# Tuning a nanobody against a carboxypeptidase-like regulatory domain

The starting design was a 113-residue nanobody that sat across several strands and a neighbouring loop of its target, using framework residues as well as all three CDRs. The target was a carboxypeptidase-like regulatory domain-containing protein from Parasphingorhabdus sp., possibly just one domain of it.

Target sequence: MNEPDLLIKGQVVGEDGHGIGQALVTVEGSVNFPEIAMITDDAGNFSVRLPLGDCTLQASAPDKRHGSLKICPRSGASFRIIVR

Starting nanobody: QVQLQESGGGLVQPGGSLRLSCAASGTGSLSKLVGWYRQAPGKERELVASIFSRGYTSYAESVEGRFTISRDNVKNTLYLQMNSLKPEDTAMYYCRDFLKDSWGQGTQVTVSS

In silico complex, binder last:
């Protein structure tokens, strides 16, 4: 893989702002977008390398809460995904 | 609706192996994104591994290199091969279909020293 990618950091949180560990974060994009999945740490943090272009992050918490966030990755960006 | 049933748990010595199965039944099949969680007594559920229908996998650091997730889309079954088991792997293991938000009832794995 020689396409540029960006290291993106984020956090999965509940509506109260508390980080959600052990959540699965997946990335959805165009047809050729790579299948990517990450597991959040105890504070809800994750990092992922994403190609340039719009994509959607999906989060699935162990307690059945879900969230999604459409993003445009850029250098130095960080994102919060709220699960409900 | 998909109904999930785990099997293959049991008592094993440290260093041993077990293979867990999760059979899907009912009117649906496993979605493209399924995986395994575990819960030890007194602890929160931990995501162990996930697998896409096309075979991409993700593992918790604590199990990487020892556990292998796989799926058989014809048999509608999810597997977890657990090798080099340790006492800290003792837990109730649950399969989950992430897109259908379905959970199995769990199968107990006990690794006694």
């Amino acid at each position: 893989m020689n396409e540029p990618d960006l290291l993106i950091k984020g956090q999965v949180v509940g509506e109260d702002g508390h980080g959600i560990g052990q959540a699965l974060v997946t990335v959805e994009g165009s047809v050729n977008f790579p299948e990517i999945a990450m597991i959040t740490d105890d504070a809800g943090n994750f990092s992922v390398r994403l190609p340039l272009g719009d994509c959607t992050l999906q989060a699935s918490a162990p307690d059945k809460r879900h969230g999604s966030l459409k993003i445009c990755p850029r250098s130095g960006a960080s994102f919060r995904i709220i699960v409900r | 609706q998909v109904q999930l049933q785990e099997s293959g748990g049991g008592l094993v010595q440290p260093g041993g192996s077990l293979r867990l199965s999760c059979a899907a039944s009912g009117t649906g099949s496993l979605s493209k994104l399924v995986g395994w969680y575990r819960q030890a007594p007194g602890k929160e559920r931990e995501l162990v591994a996930s697998i896409f229908s096309r075979g991409y996998t993700s593992y918790a650091e604590s199990v990487e290199g020892r556990f292998t997730i796989s799926r058989d889309n014809v048999k509608n079954t999810l597997y977890l091969q657990m090798n080099s088991l340790k006492p800290e792997d003792t837990a109730m293991y649950y399969c989950r279909d992430f897109l259908k938000d379905s959970w199995g009832q769990g199968t107990q794995v006990t690794v006694s020293s």

All structures and binding effects here were computed, and it would take experiments to confirm them. Numbering is sequential along each chain and follows no antibody scheme.

Binder residues L33, L47, S50 and F98 gathered around target L24, while CDR2 lay along target E35, I36 and A37. Framework residues Y37, E46 and L47 met target Q22, and binder R96, D101 and W103 covered the target's stretch from A61 to K64. Each step mutated the current lead, meaning the best design up to that point.

## CDR3 beside target K64

Step 1 was D101→W, replacing a CDR3 aspartate that rested against target K64. The variant scored below the starting design and was dropped. It could not be placed reliably on the target. A small acidic group plausibly suited the nearby lysine better than a bulky, neutral indole did.

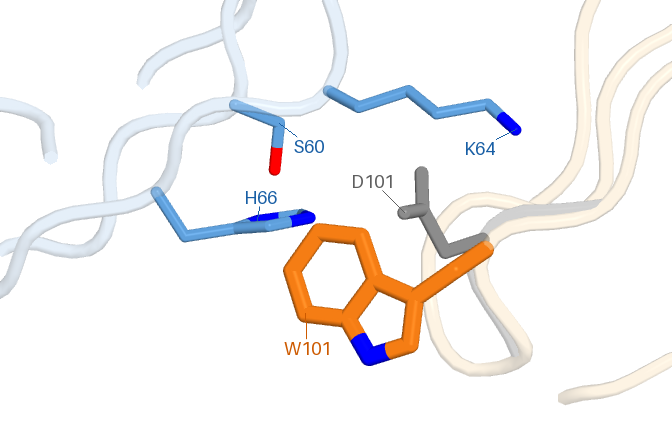
D101→W is overlaid on the earlier pose near target S60, K64 and H66, with the old side chain in gray, the new one in orange and target residues in blue. In every panel, a dashed line is a polar contact in that particular model; a bond that most other predictions lack is treated as absent in the text.

## CDR2 along the target's E35 loop

Step 2 made F52→M in CDR2, where the phenylalanine had touched target T26, E35, I36 and A37. This was a far better predicted binder and became the current lead. M52 kept only the T26 and E35 contacts, but its neighbours gained hydrogen bonds: binder S53 to target E35 through both backbone and side chain, and binder R54 to the backbone of target F33. Trading a rigid ring for a flexible hydrophobic chain may have let CDR2 settle against the loop.

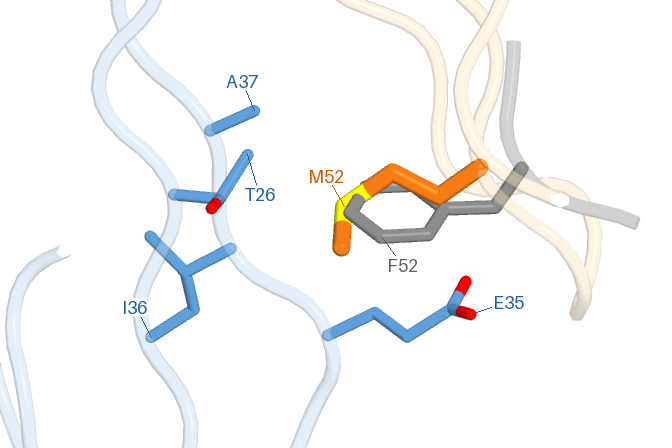
F52→M is shown with target T26, E35, I36 and A37.

Step 3 combined S53→G and Y56→E. The serine had hydrogen-bonded to target E35, while the tyrosine lay over E35, I36 and A37 and bonded to E35 through its backbone. The pair scored far below the current lead and gave no dependable binding mode. This step alone could not separate the two effects.

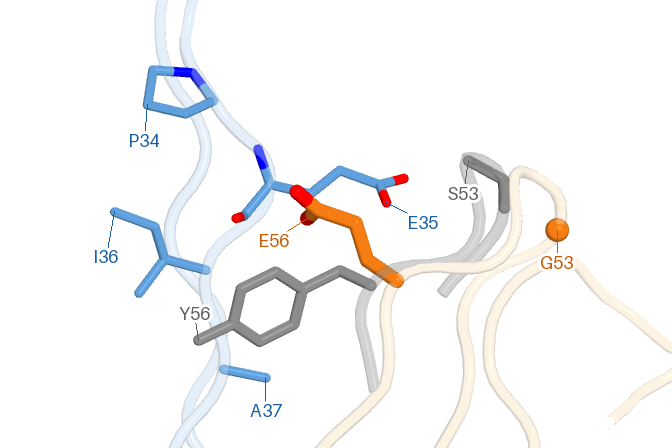
S53→G and Y56→E are superimposed on the earlier pose beside target P34, E35, I36 and A37.

Step 4 took Y56→E alone, changing the ring that covered target E35 through A37. It was expected to reduce affinity greatly, and its placement was uncertain. The likely cost was lost aromatic packing, perhaps compounded by putting a negative charge next to target E35.

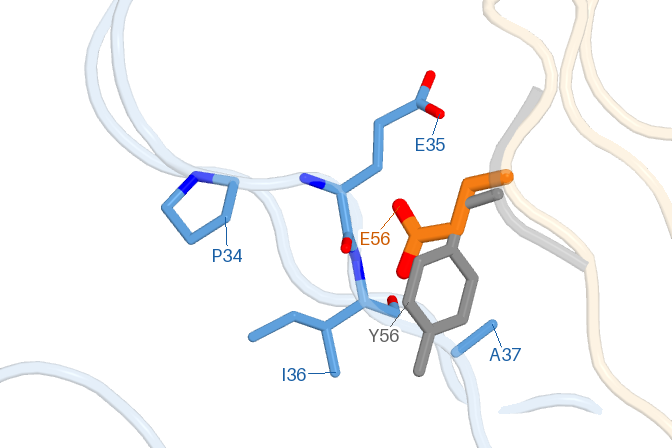
Y56→E is laid onto the earlier pose with target P34, E35, I36 and A37.

## Around target L24

Step 5 paired S50→R in CDR2 with F98→Y in CDR3. Both original residues touched target L24, and F98 also met S60. The result was a much poorer predicted binder with no convincing position on the target. A long, charged arginine or an added hydroxyl could each have been awkward beside the leucine.

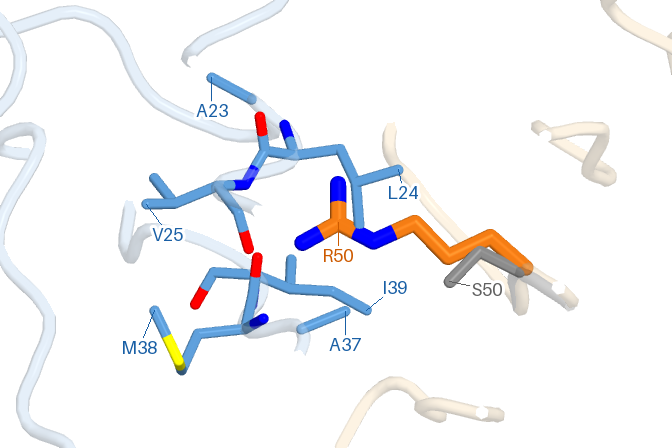
S50→R is overlaid on the earlier pose among target residues including L24, A37 and I39.

## The polar contacts of CDR2 and CDR3

In step 6, S53→G alone removed the hydroxyl that bonded to target E35. The variant scored far below the current lead, and no reliable complex emerged. In this background, losing that bond or making the loop more flexible may have unsettled CDR2.

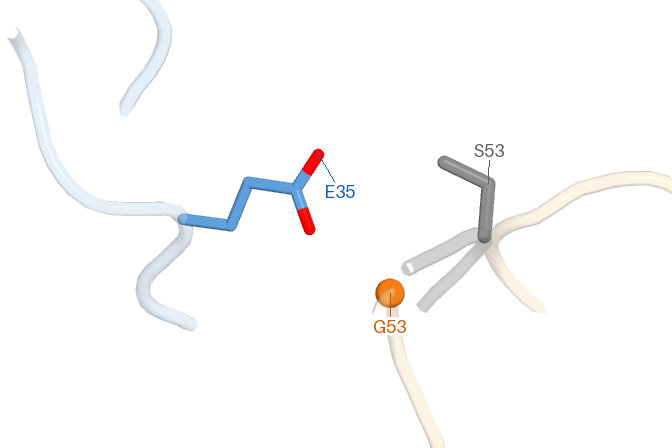
S53→G is shown next to target E35.

Step 7 was D101→G. In the current lead, the aspartate touched target K64 and H66, hydrogen-bonding to the first through its backbone and the second through its side chain. The mutation was expected to reduce affinity sharply and left the binding geometry unresolved. Together with step 1, this suggested that the carboxylate itself was useful, since neither adding bulk nor removing it helped.

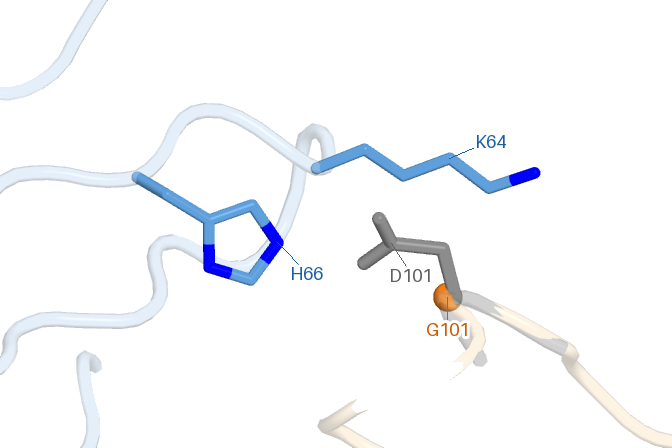
D101→G is superimposed on the earlier pose at target K64 and H66.

## CDR2 from the loop to the strands

Step 8 introduced Y56→R at the tyrosine lying across target E35, I36 and A37. It gave a far poorer predicted binder that could not be positioned with confidence. Arginine might have complemented the glutamate, but both charges had now fared badly here, pointing to the ring's packing as the likely requirement.

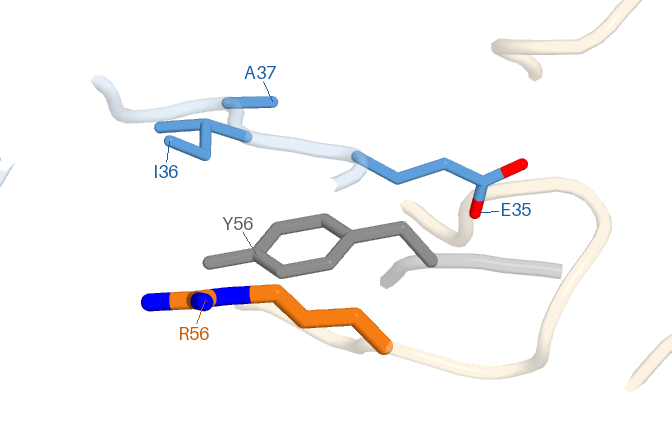
Y56→R appears alongside target E35, I36 and A37.

Step 9 joined S50→A, at the serine touching target L24, with S53→G, at the serine bonded to target E35. This variant scored above the current lead, and both mutations were carried forward with M52. A50 still touched L24, G53 kept the backbone bond to E35, and binder M52 gained contacts with target I36 and A37.

The only difference from step 6 was A50, so the alanine turned the result around when G53 was present. Its methyl group probably suited the hydrophobic leucine better than a polar serine did. A50 was never tried alone, so whether G53 helped or was merely tolerated remained open.

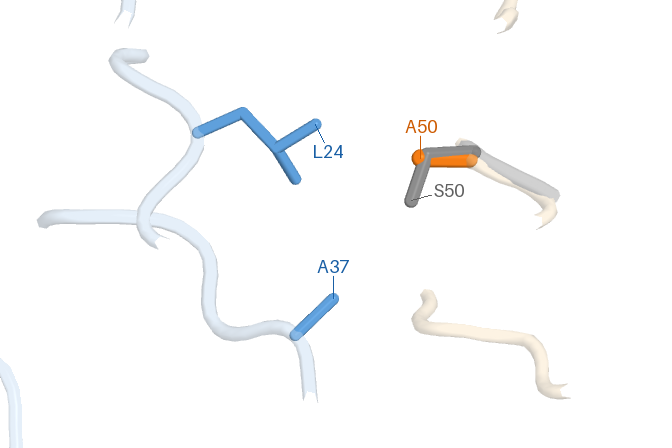
S50→A is shown with target L24 and A37.

## The flanks of CDR2 and the CDR3 phenylalanine

Step 10 made Y59→N at a tyrosine that only grazed target I39. It was expected to reduce affinity substantially. N59 still brushed I39, but the nanobody shifted. Binder K32 gained a salt bridge to target E35, and binder Y56 and S58 reached target P34 and M38, respectively. Meanwhile, framework Y37 lost its hydrogen bond to the target Q22 backbone and its contact with P62, and binder L47 stopped packing against Q22. The tyrosine may have supported the overall orientation despite making little direct contact.

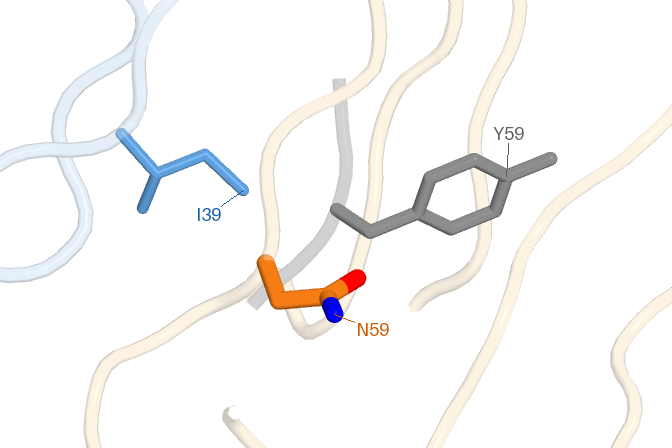
Y59→N is pictured beside target I39.

Step 11 combined G55→H, at a glycine in faint contact with target E35, and F98→W, at the ring against target L24 and S60. The variant scored far below the current lead and had no trustworthy placement. Either larger side chain could have caused crowding, and neither mutation was tested separately.

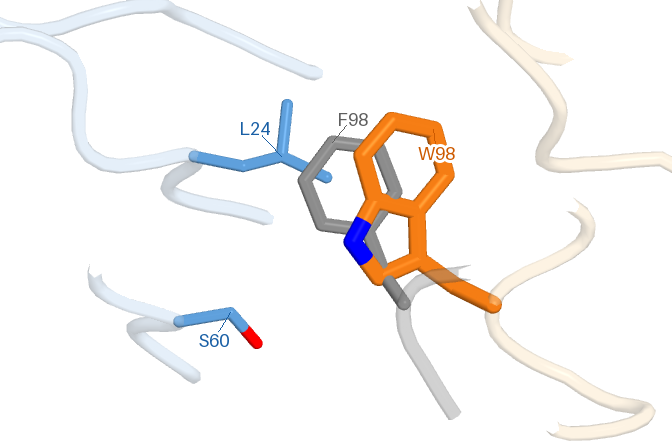
F98→W is shown with target L24 and S60.

Step 12 was R54→H. The arginine lay against target E35, made a salt bridge and a backbone hydrogen bond with it, and also bonded to the backbone of target F33. Histidine made a much poorer predicted binder, with no settled binding mode. Being shorter and mostly uncharged at neutral pH, it probably could replace neither the reach nor the charge.

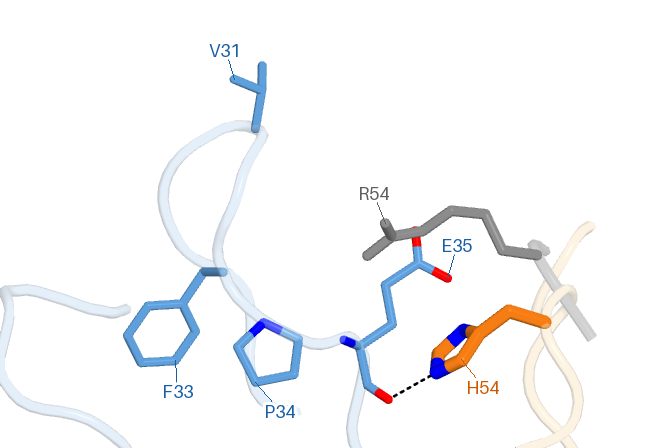
R54→H appears near target V31, F33, P34 and E35.

With Y59→S, step 13 returned to the tyrosine at the edge of target I39. It scored far below the current lead. S59 stayed in marginal contact, binder K32 formed a salt bridge with target E35, and binder S58 touched target M38 and bonded to the I39 backbone. The same framework contacts with target Q22 and P62 disappeared as in step 10, and the gains apparently did not compensate.

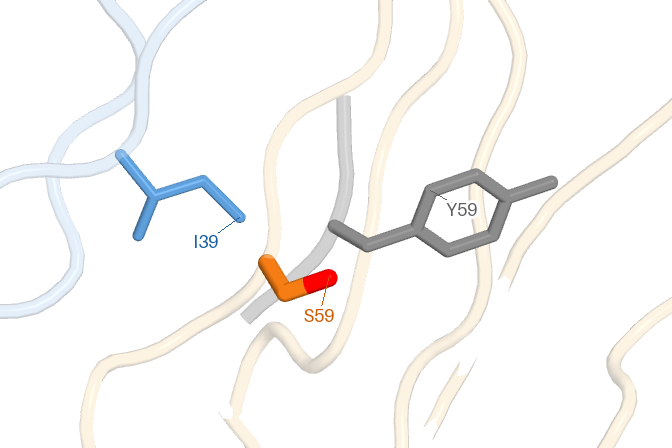
Y59→S is shown next to target I39.

Step 14, M52→G, removed the side chain spanning target T26, E35, I36 and A37. This was expected to reduce affinity greatly, and the complex became uncertain. Although methionine had outscored phenylalanine, the site evidently still needed a side chain to fill it.

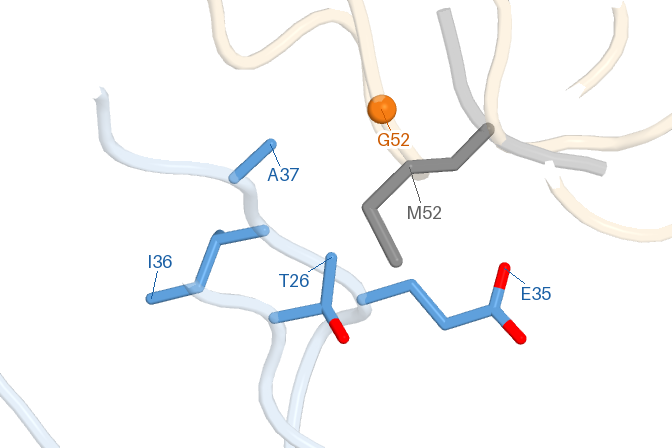
M52→G is pictured with target T26, E35, I36 and A37.

Step 15 tested F98→Y alone, adding a hydroxyl to the ring against target L24 and S60. The variant was a far poorer predicted binder and lacked a reliable orientation. The hydroxyl may have had no room or no hydrogen-bond partner. This mutation might also have accounted for step 5, so the effect of R50 remained unknown.

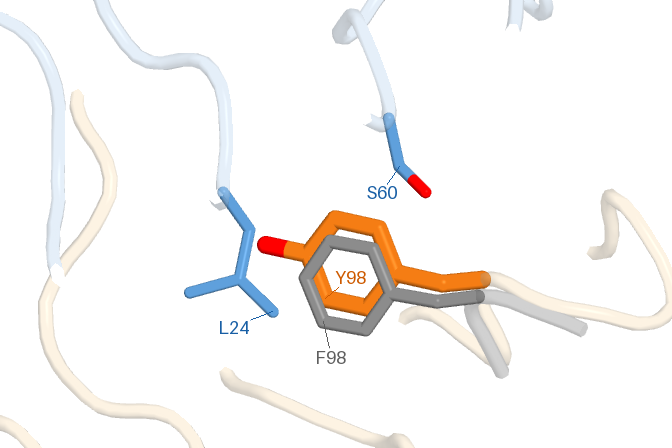
F98→Y appears beside target L24 and S60.

In step 16, Y59→I replaced the tyrosine that skimmed target I39 with a branched hydrophobic residue. It scored far below the current lead and could not be placed securely. Hydrophobicity alone seemed insufficient, though the slight direct contact did not explain why this position was so sensitive.

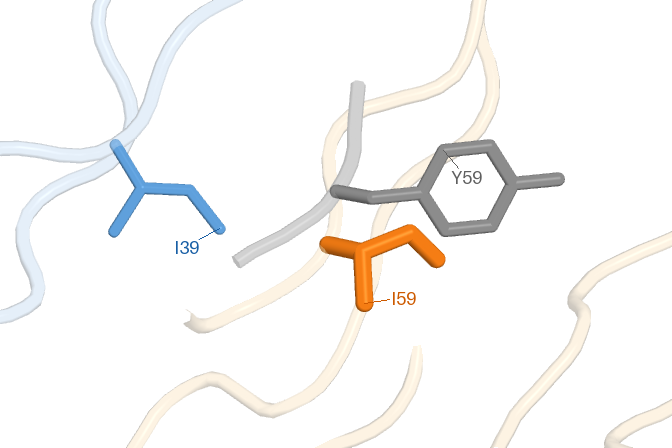
Y59→I is shown with target I39.

Step 17 made G55→A at the glycine that lightly brushed target E35. The added methyl was expected to reduce affinity sharply. A55 had no consistent target contact, and the nanobody moved, gaining the same K32 and S58 contacts as in step 13 and losing the same framework contacts with target Q22 and P62. Glycine may have allowed a CDR2 backbone turn that other residues would strain.

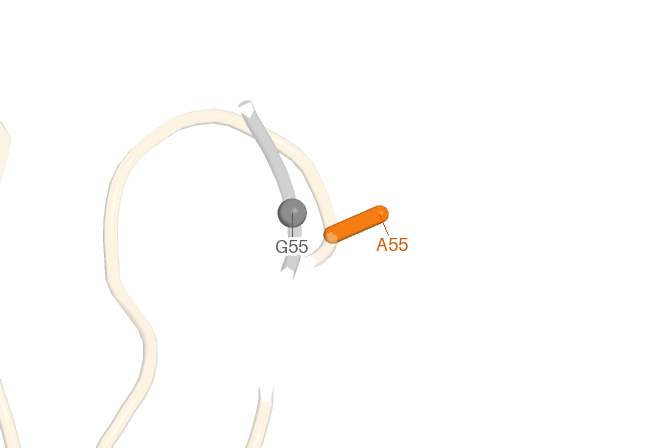
G55→A is shown with the earlier binder laid onto the new pose.

## The target's strand surface

Step 18 was S58→T. The serine touched target A37 and hydrogen-bonded to its backbone. The variant was a better predicted binder and became the current lead. T58 lost that hydrogen bond but kept the A37 contact and also reached target I39. Extra hydrophobic packing from the methyl group probably outweighed the lost bond.

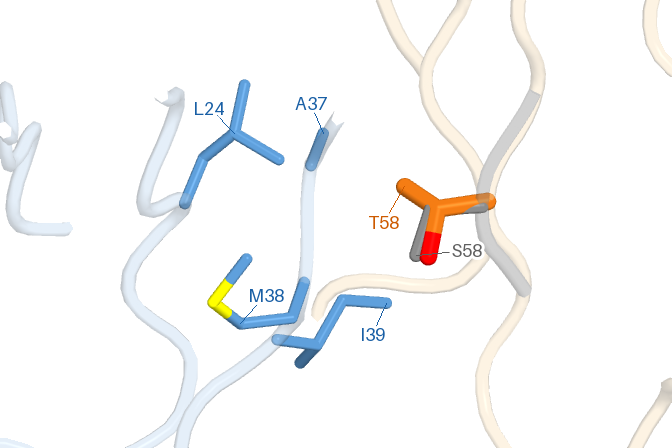
S58→T appears with target L24, A37, M38 and I39.

Step 19 made L33→F in CDR1, where the leucine rested on target L24 and T26. It scored far below the current lead, with no dependable pose. The larger, rigid ring may not have fitted a space that leucine already filled.

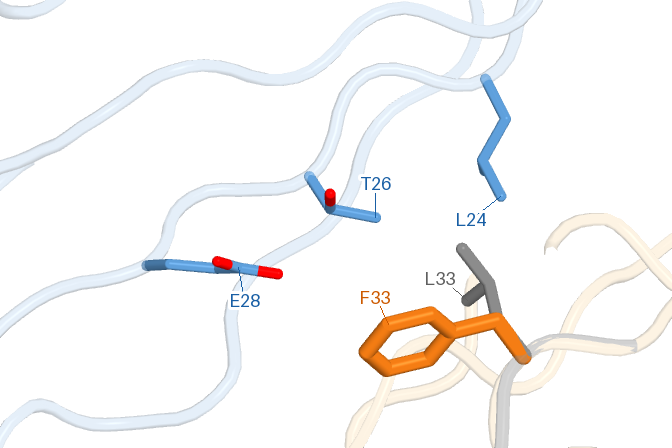
L33→F is overlaid on the earlier pose near target L24, T26 and E28.

## The interface as a whole

The best design came from step 18. It carried S50→A, F52→M, S53→G and S58→T, scored far above the starting design and had a confidently predicted interface.

Final nanobody: QVQLQESGGGLVQPGGSLRLSCAASGTGSLSKLVGWYRQAPGKERELVAAIMGRGYTTYAESVEGRFTISRDNVKNTLYLQMNSLKPEDTAMYYCRDFLKDSWGQGTQVTVSS

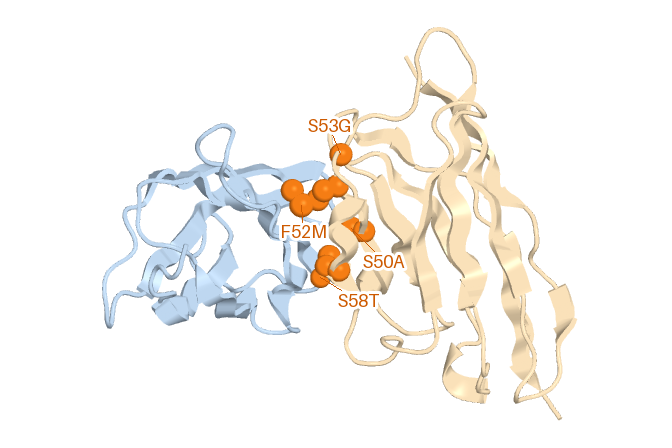
The final complex is shown with the target in pale blue, the binder in pale orange and the side chains that differ from the start as orange spheres.

Over target L24, A37 and I39, the predictions favored closely fitted, largely nonpolar side chains: binder L33, L47 and F98, with a small alanine at 50 and threonine at 58. They argued against phenylalanine at 33 or an added hydroxyl at 98.

Along the target's E35 loop, they favored flexible methionine at binder position 52, long, positive arginine at 54, glycine at 55 and aromatic tyrosine at 56, where either charge scored poorly. Glycine at 53 was favorable only in the company of A50.

At the edges, the predictions favored keeping binder D101 against target K64 and H66, and framework Y37 and L47 against target Q22. They also favored leaving binder Y59 and G55 alone, however little those residues seemed to touch. Every variant modelled as trading framework contacts at target Q22 and P62 for new ones elsewhere was a far poorer predicted binder.